Engineer: The target is FAD assembly factor SdhE from Alphaproteobacteria: MADSETHEDCPGRDVRLRRLKFRSWHRGIKEMDLILGHFADSALESLTDSELDQYEALIEVEDTVLYNWVTGRENVAPEHDTGLLTRIRTFNHMKGPLWQQ

The starting antibody Fv is: VH: QVQLVQSGAEVKKPGASVKVSCKASGYDITFHITNWMRQAPGQGLEWMGWILAVLNSATYADKFQGRVTFTLDTSISTAYMELSRLRSDDTAVYYCAREDGDQGITAFAYWGQGTLVTVSS VL: DVVMTQSPLSLPVTLGQPASISCRSSQSLDESGEPARLHWYLQKPGQSPQLLIYLVSNRLSGVPDRFSGSGSGTDFTLKISRVEAEDVGVYYCMQTLQGLSTFGQGTKLEIK

Backbone model:
């Protein structure tokens, strides 16, 4: 039985989420801002604590390396080859005029 | 070596459209944002927006929303900016540019030579 | 939208003297321990703009060390310690916040 379902309204989680959203938008390259920033705005609040741990570790990776993983230019290191990374890689990061909905 | 070469000057009438090209060499435009700017005669620089092919995504500055479209043809390494319903105050030099994210430079390190678009009766 | 305001808009300078250009943003560009995304460009007469300084204070390779940038929050400054004839042109600051970029109006530097 997981007690993790009872951590709602934790002040530490709100601070954690705000910090992660800020860091997602403040990357070393603009392409990573767009990928992580839009993902964070859309999905970060719905992540489990385990997924947030994975996300925190992932965003410490150097931006050029992370960009090459997300775009498929390089193979993902095993410790970051997670369902979360797959969600980021497949997320519709931007809704611009080129996308018809 | 990164290079951006733009199409030549255009003269258009009000109400027409113009399509400016920006041919990239020395890199794969699929993975790099292409920014567009303009500069009216005697005026300052104005950012128009950007396109990123790998995300199939573009953003337009509010002033140009609804009149400008960015596209790419990655097979010929070329970005395009199309501005419709031209007015005389659209007379400007139009620039493409990109950042140098591989060097950690989040500013426009590479610029095209500019394309003068003149809108007159 | 972020508005960037430069001053002065016209800057006549005697050769060999210092010059200073101010850039102010309508909202803070602070990034919690990271440099603000505030950059400086020079457009020489008849040329495309060229990057001089990125992330507040980093000179692009090949830019002389007489150029320096500083600032934080809403206030940023480009300084030229000793103006040379080749420094003539229009200087622009630019910011990027969440993928949206805004230029200042430009400062025209001339030798008087």
């Amino acid at each position: 039985m997981a007690d993790s379902e009872t951590h709602e309204d934790c002040p530490g989680r709100d601070v954690r989420l705000r910090r992660l959203k800020f860091r997602s938008w403040h990357r070393g390259i603009k392409e990573m801002d767009l990928i992580l920033g839009h993902f964070a705005d859309s999905a970060l609040e719905s992540l489990t604590d385990s997924e947030l741990d994975q996300y925190e570790a992932l965003i410490e990776v150097e931006d050029t390396v992370l960009y090459n993983w997300v775009t498929g230019r390089e193979n993902v290191a095993p410790e970051h080859d997670t369902g979360l990374l797959t969600r980021i890689r497949t997320f519709n990061h931007m809704k611009g005029p080129l996308w018809q909905q | 070596q990164v290079q951006l070469v733009q199409s030549g000057a255009e003269v258009k009438k009000p109400g027409a459209s113009v399509k400016v090209s920006c041919k990239a060499s020395g890199y794969d435009i699929t993975f790099h944002i292409t920014n567009w700017m303009r500069q009216a005669p005697g005026q300052g620089l104005e950012w128009m927006g950007w396109i990123l092919a790998v995300l199939n995504s573009a953003t337009y500055a509010d002033k140009f929303q609804g009149r400008v479209t960015f596209t790419l043809d990655t097979s010929i390494s070329t970005a395009y900016m199309e501005l419709s319903r031209l007015r005389s105050d659209d007379t400007a030099v139009y620039y493409c540019a990109r950042e140098d994210g591989d060097q950690g430079i989040t500013a426009f390190a590479y610029w095209g030579q500019g394309t003068l678009v003149t809108v007159s009766s | 939208d972020v508005v960037m305001t430069q001053s002065p808009l016209s800057l006549p300078v005697t050769l060999g003297q210092p010059a200073s250009i101010s850039c102010r943003s309508s909202q803070s560009l602070d990034e919690s321990g990271e440099p603000a995304r505030l950059h400086w460009y020079l457009q020489k007469p008849g040329q495309s703009p060229q990057l001089l300084i990125y992330l507040v204070s980093n000179r692009l390779s090949g830019v002389p060390d007489r150029f320096s940038g500083s600032g934080s929050g809403t206030d940023f400054t480009l300084k030229i310690s000793r103006v040379e004839a080749e420094d003539v042109g229009v200087y622009y600051c630019m910011q990027t916040l969440q993928g949206l970029s805004t230029f200042g109006q430009g400062t025209k530097l001339e030798i008087k």

Analyst: The structures are modeled, so every effect on binding is a prediction rather than a measurement.

Engineer: Numbering sequentially along each chain, with H: for heavy, L: for light and no prefix for the target, what does L:E31→R do?

Analyst: The glutamate rests against H26. Computed binding holds about level, so the start remains the working design. Arginine keeps that contact and hydrogen-bonds to the R27 backbone, but H:I33 loses its backbone bond to target E31.

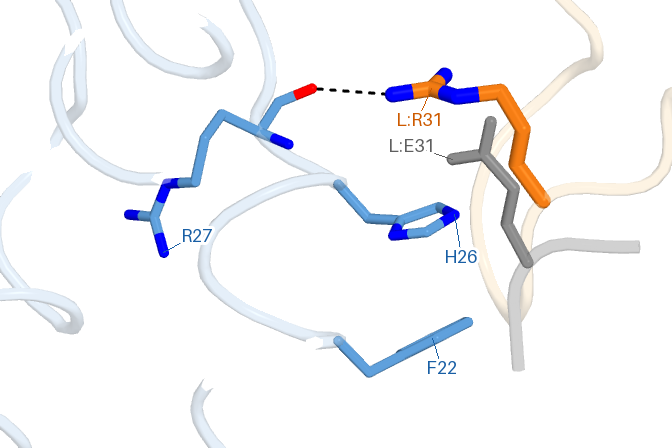
L:E31→R near F22, H26 and R27, with the old side chain gray, the new one orange and target residues blue. These views use one predicted model apiece and draw its polar contacts as dashes; the text goes by what most predictions agree on, which may be fewer bonds.

Engineer: What about H:G101→Q/L:Q98→R?

Analyst: The glycine only grazes I29 and T64, while L:Q98 lies against W25. Computed binding goes up, and both mutations are kept. H:Q101 contacts I29, E31 and Y67, hydrogen-bonding to E31, and L:R98 keeps W25 while adding a salt bridge to D41. Either could explain the gain.

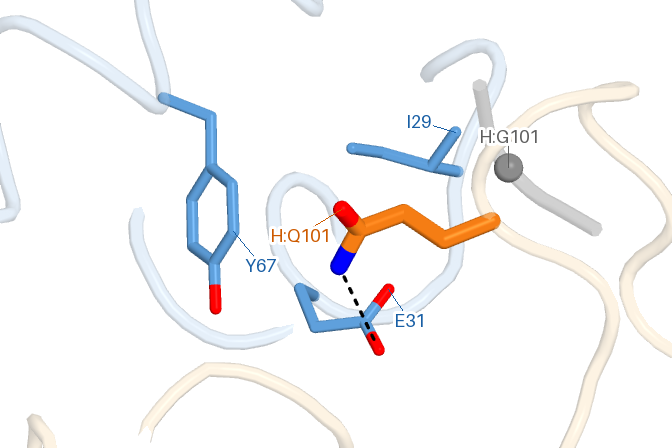
H:G101→Q beside I29, E31 and Y67.

Engineer: And L:L97→D?

Analyst: This leucine has no lasting contact with the target. Computed binding rises, so aspartate joins the working design. It makes no steady contact either. Elsewhere, H:N35 gains a hydrogen bond to K30 and light-chain contacts rearrange, but these don't clearly explain the result.

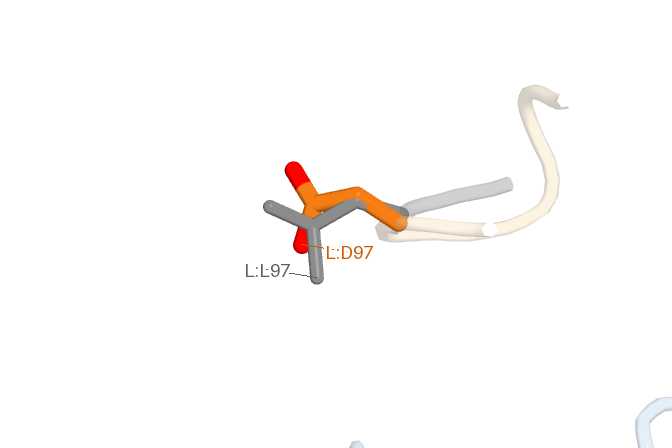
L:L97→D, with no target residue close enough to draw.

Engineer: How does H:Q101→Y/L:E31→I fare?

Analyst: H:Q101 touches I29 and Y67 and hydrogen-bonds to target E31, while L:E31 now sits against F22. The pair lowers computed binding and is dropped. The pose shifts, tyrosine hydrogen-bonds to R73 instead of E31, and isoleucine meets H26. The lost bond may matter, though this round isolates neither mutation.

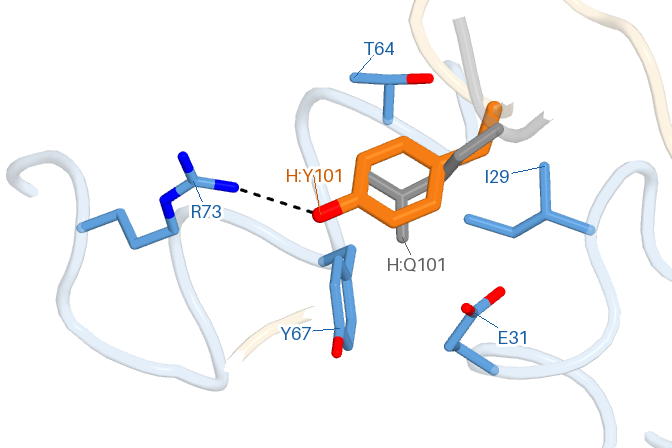
H:Q101→Y among I29, E31, T64, Y67 and R73.

Engineer: What happens with H:I33→T/H:N35→S?

Analyst: H:I33 contacts K30, E31 and L34, with a backbone bond to E31, and H:N35 hydrogen-bonds to K30. Computed binding hardly moves, and neither is kept. Threonine adds a hydrogen bond to E31, perhaps offsetting its reduced packing and serine's faint contact with K30.

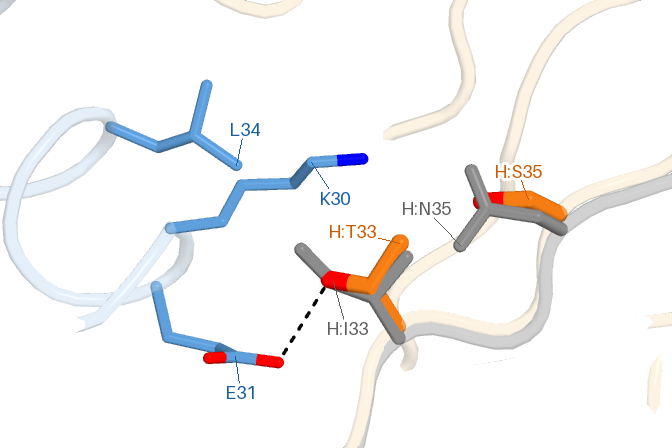
H:I33→T/H:N35→S near K30, E31 and L34.

Engineer: And H:N35→I/H:E99→K?

Analyst: Both original residues engage K30, asparagine through a hydrogen bond and glutamate through a salt bridge. Computed binding goes down sharply, and the working design stands. No reliable pose emerges, but removing the polar partners of K30 and putting a positive charge nearby is a plausible cause.

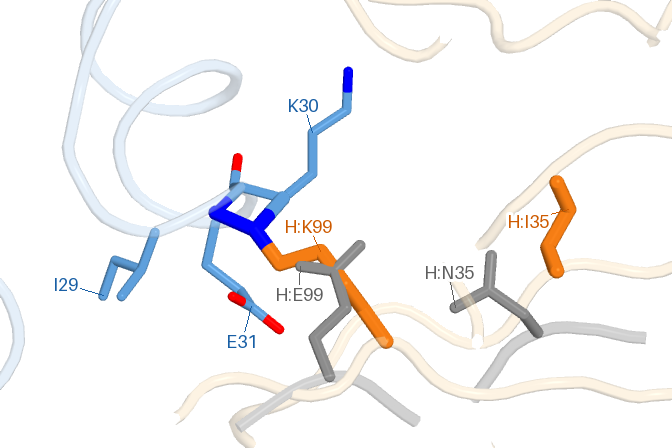
H:N35→I/H:E99→K with I29, K30 and E31.

Engineer: What does H:Q101→D do alone?

Analyst: Glutamine lies against I29 and Y67 and bonds to target E31. With aspartate, computed binding goes down, so glutamine stays. The shorter side chain loses Y67 and puts a negative charge beside E31, probably trading a hydrogen bond for repulsion.

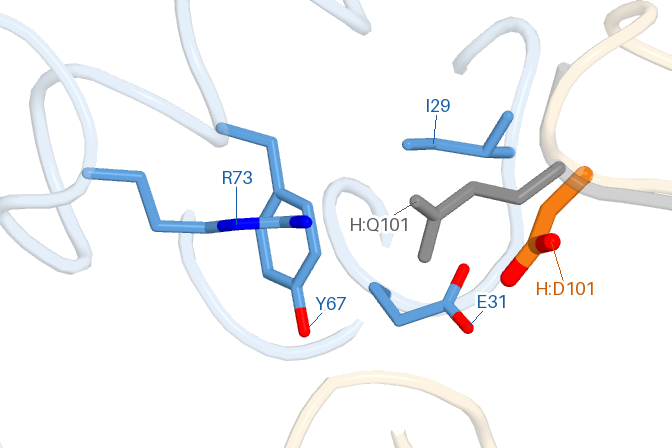
H:Q101→D beside I29, E31, Y67 and R73.

Engineer: How about H:L52→I/H:V54→L?

Analyst: H:L52 touches target E31, and H:V54 touches T71. There is a large fall in computed binding, and both are discarded. The pose is too uncertain for contacts to explain it. Both swaps remain hydrophobic, so branching or size may be the problem.

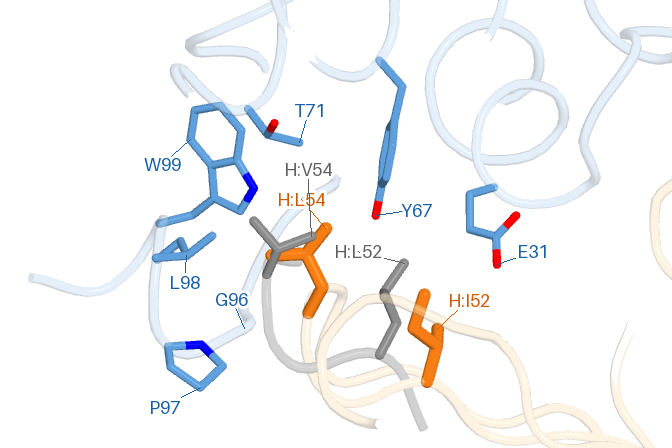
H:L52→I/H:V54→L near E31, Y67, T71 and G96 through W99.

Engineer: What comes of H:I33→R/L:R98→F?

Analyst: The isoleucine sits among K30, E31 and L34, while L:R98 contacts W25 and pairs with D41. Computed binding drops steeply, leaving the working design unchanged. Without a trustworthy pose, I can only infer that arginine may crowd and repel K30, while phenylalanine gives up the D41 salt bridge.

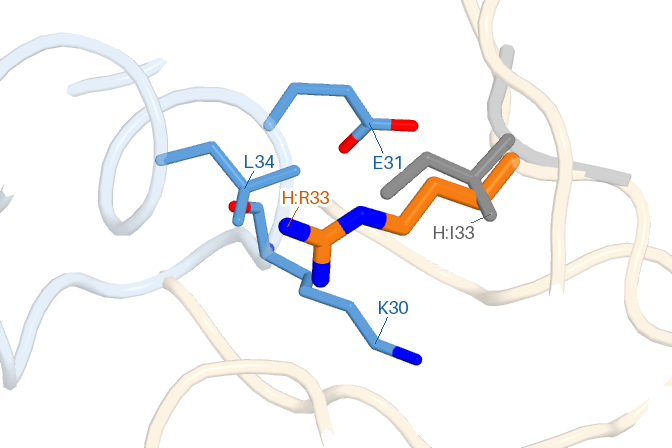
H:I33→R laid onto the earlier design's pose, with K30, E31 and L34.

Engineer: And H:Q101→D/H:T106→R?

Analyst: Both original residues touch I29, and glutamine also contacts Y67 and bonds to E31. Computed binding goes far down, so neither carries forward. The binder cannot be placed confidently. Aspartate alone costs less, suggesting arginine adds a penalty, perhaps through bulk or charge near K30.

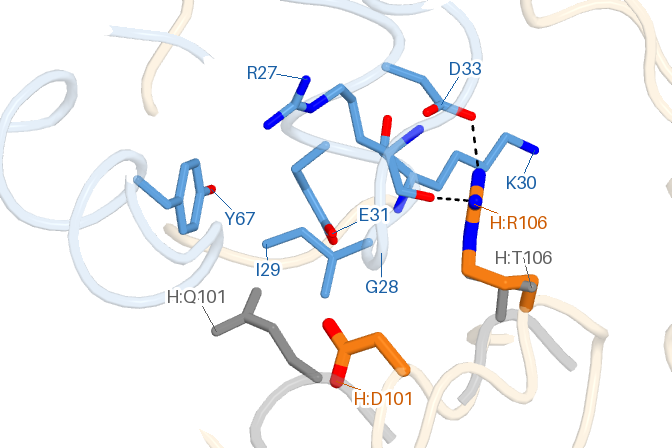
H:Q101→D/H:T106→R near R27 through E31, D33 and Y67.

Engineer: What about H:F31→D/L:E31→Q?

Analyst: H:F31 lies across Y67, T71 and R73, its backbone bonded to Y67, and L:E31 touches F22. This round sends computed binding sharply down and is set aside. The new contacts are uncertain, but a small acid is probably a poor substitute for the ring's broad surface.

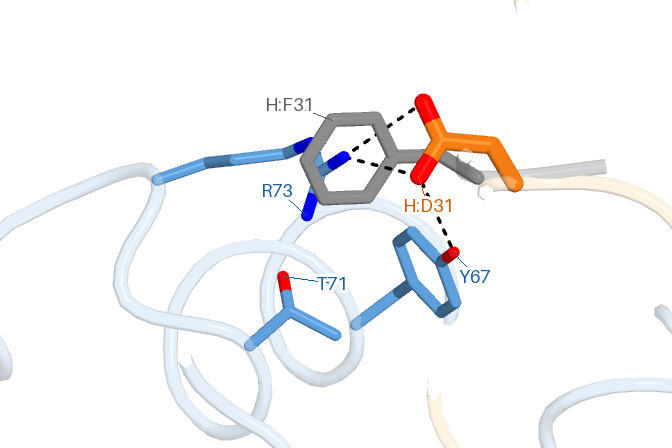
H:F31→D beside Y67, T71 and R73.

Engineer: What does L:S32→F change?

Analyst: Serine has no stable target contact in the working design. Computed binding goes up, and phenylalanine is kept. Its ring settles against R18, R19 and F22, likely burying more of that helix's surface. Nearby, L:E34 gains a salt bridge with R23.

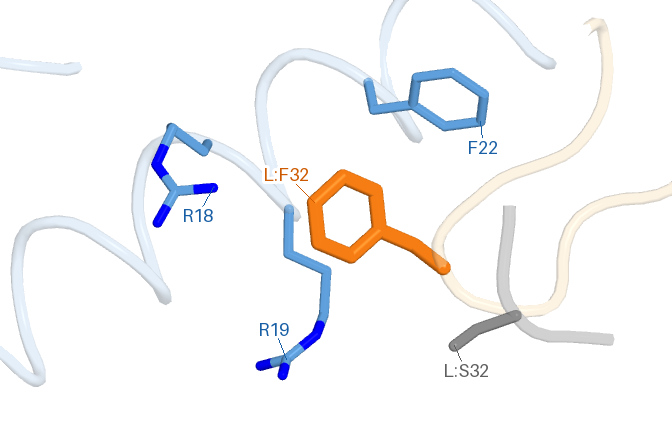
L:S32→F with R18, R19 and F22, the old binder laid onto the new pose.

Engineer: And H:F31→Y?

Analyst: Phenylalanine covers Y67, T71 and R73. Computed binding is essentially unchanged, so it stays. Tyrosine makes the same contacts and backbone bond, suggesting that the ring does the work and the hydroxyl adds little.

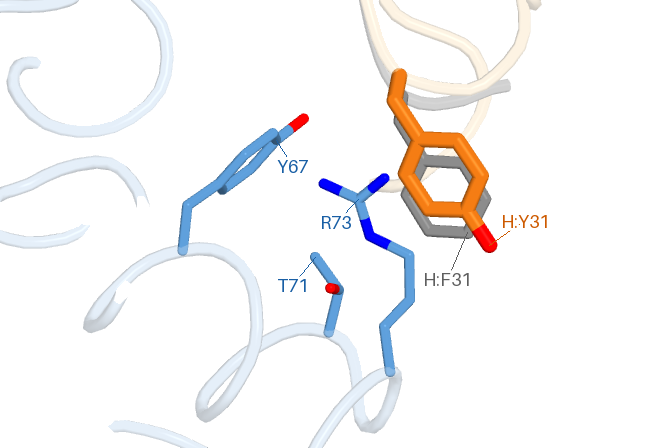
H:F31→Y near Y67, T71 and R73.

Engineer: How does L:E34→R/L:R98→S compare?

Analyst: L:E34 touches F22 and H26 and pairs with R23, while L:R98 touches W25 and pairs with D41. Computed binding falls, and the mutations are dropped. Both salt bridges disappear, and the new arginine sits near positive R23 and R27. Either mutation could be responsible.

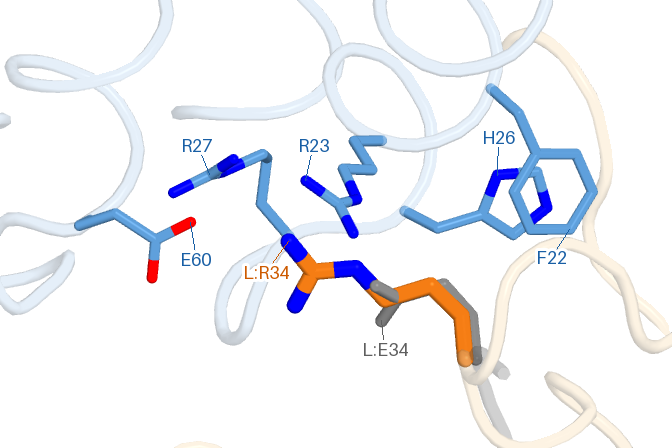
L:E34→R among F22, R23, H26, R27 and E60.

Engineer: What happens with H:F31→Q/L:G99→L?

Analyst: The ring rests on Y67, T71 and R73, and the glycine just brushes W25, K30 and L34. Computed binding goes down a long way, so neither is adopted. Glutamine hydrogen-bonds to Y67 but loses the ring's packing. Leucine reaches W25 and H38, while K30 loses its bonds to H:N35 and H:E99. Both disturbances may contribute.

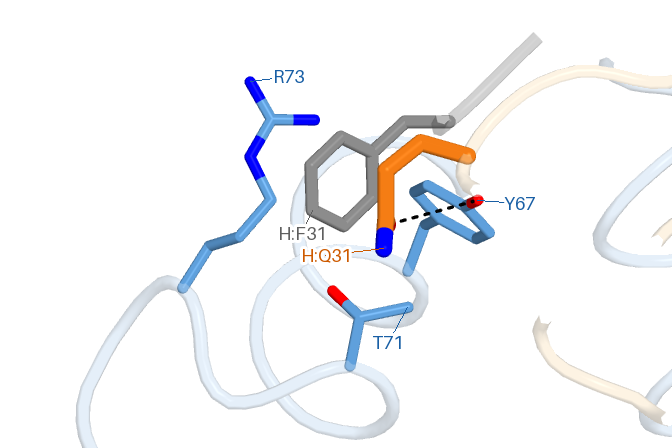
H:F31→Q with Y67, T71 and R73.

Engineer: And H:L52→F/H:E99→D?

Analyst: Leucine touches target E31, and H:E99 pairs with K30 while lying close to the negative charge of E31. Computed binding goes up, and both are kept. Phenylalanine adds contacts with L34 and Y67, while the shorter aspartate holds K30 without approaching E31 so closely. Fuller packing, less repulsion or both may account for it.

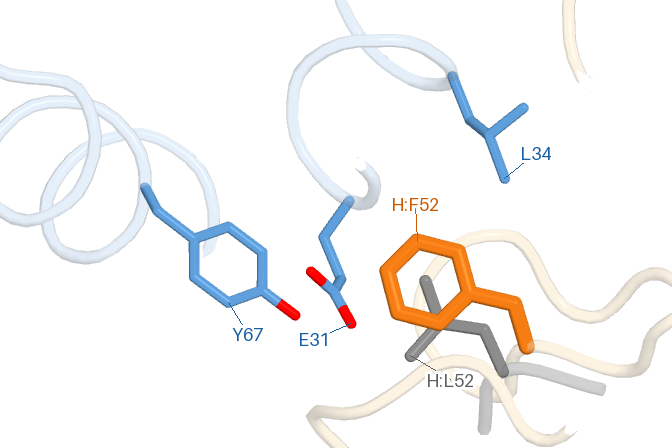
H:L52→F beside E31, L34 and Y67.

Engineer: Which design is best overall?

Analyst: The one carrying H:L52→F/H:E99→D/H:G101→Q/L:S32→F/L:L97→D/L:Q98→R. Its computed binding is far above the start's, with a confidently modeled interface: VH: QVQLVQSGAEVKKPGASVKVSCKASGYDITFHITNWMRQAPGQGLEWMGWIFAVLNSATYADKFQGRVTFTLDTSISTAYMELSRLRSDDTAVYYCARDDQDQGITAFAYWGQGTLVTVSS VL: DVVMTQSPLSLPVTLGQPASISCRSSQSLDEFGEPARLHWYLQKPGQSPQLLIYLVSNRLSGVPDRFSGSGSGTDFTLKISRVEAEDVGVYYCMQTDRGLSTFGQGTKLEIK

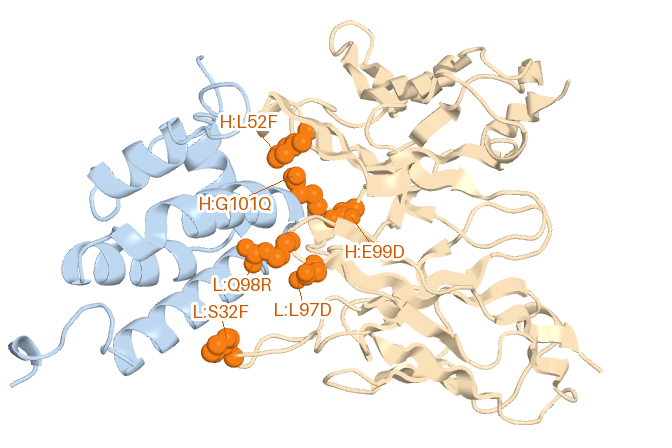
The final complex, with the target pale blue, the binder pale orange and side chains that differ from the start as orange spheres.

Engineer: What does this target want from a binder?

Analyst: The predictions favor aromatic rings at H:31 against Y67, T71 and R73, at H:52 against E31, L34 and Y67, and at L:32 against R18, R19 and F22. They favor complementary charges: acids at H:99 for K30 and L:34 for R23, and arginine at L:98 for D41. Neutral glutamine at H:101 suits target E31, and aspartate at L:97 helps for unclear reasons.

They disfavor an acid at H:101. With less certainty, because those mutations come in pairs, they also argue against positive charges near K30 or R23, losing the H:31 ring, and assuming that similar hydrophobic residues are interchangeable at H:52 and H:54.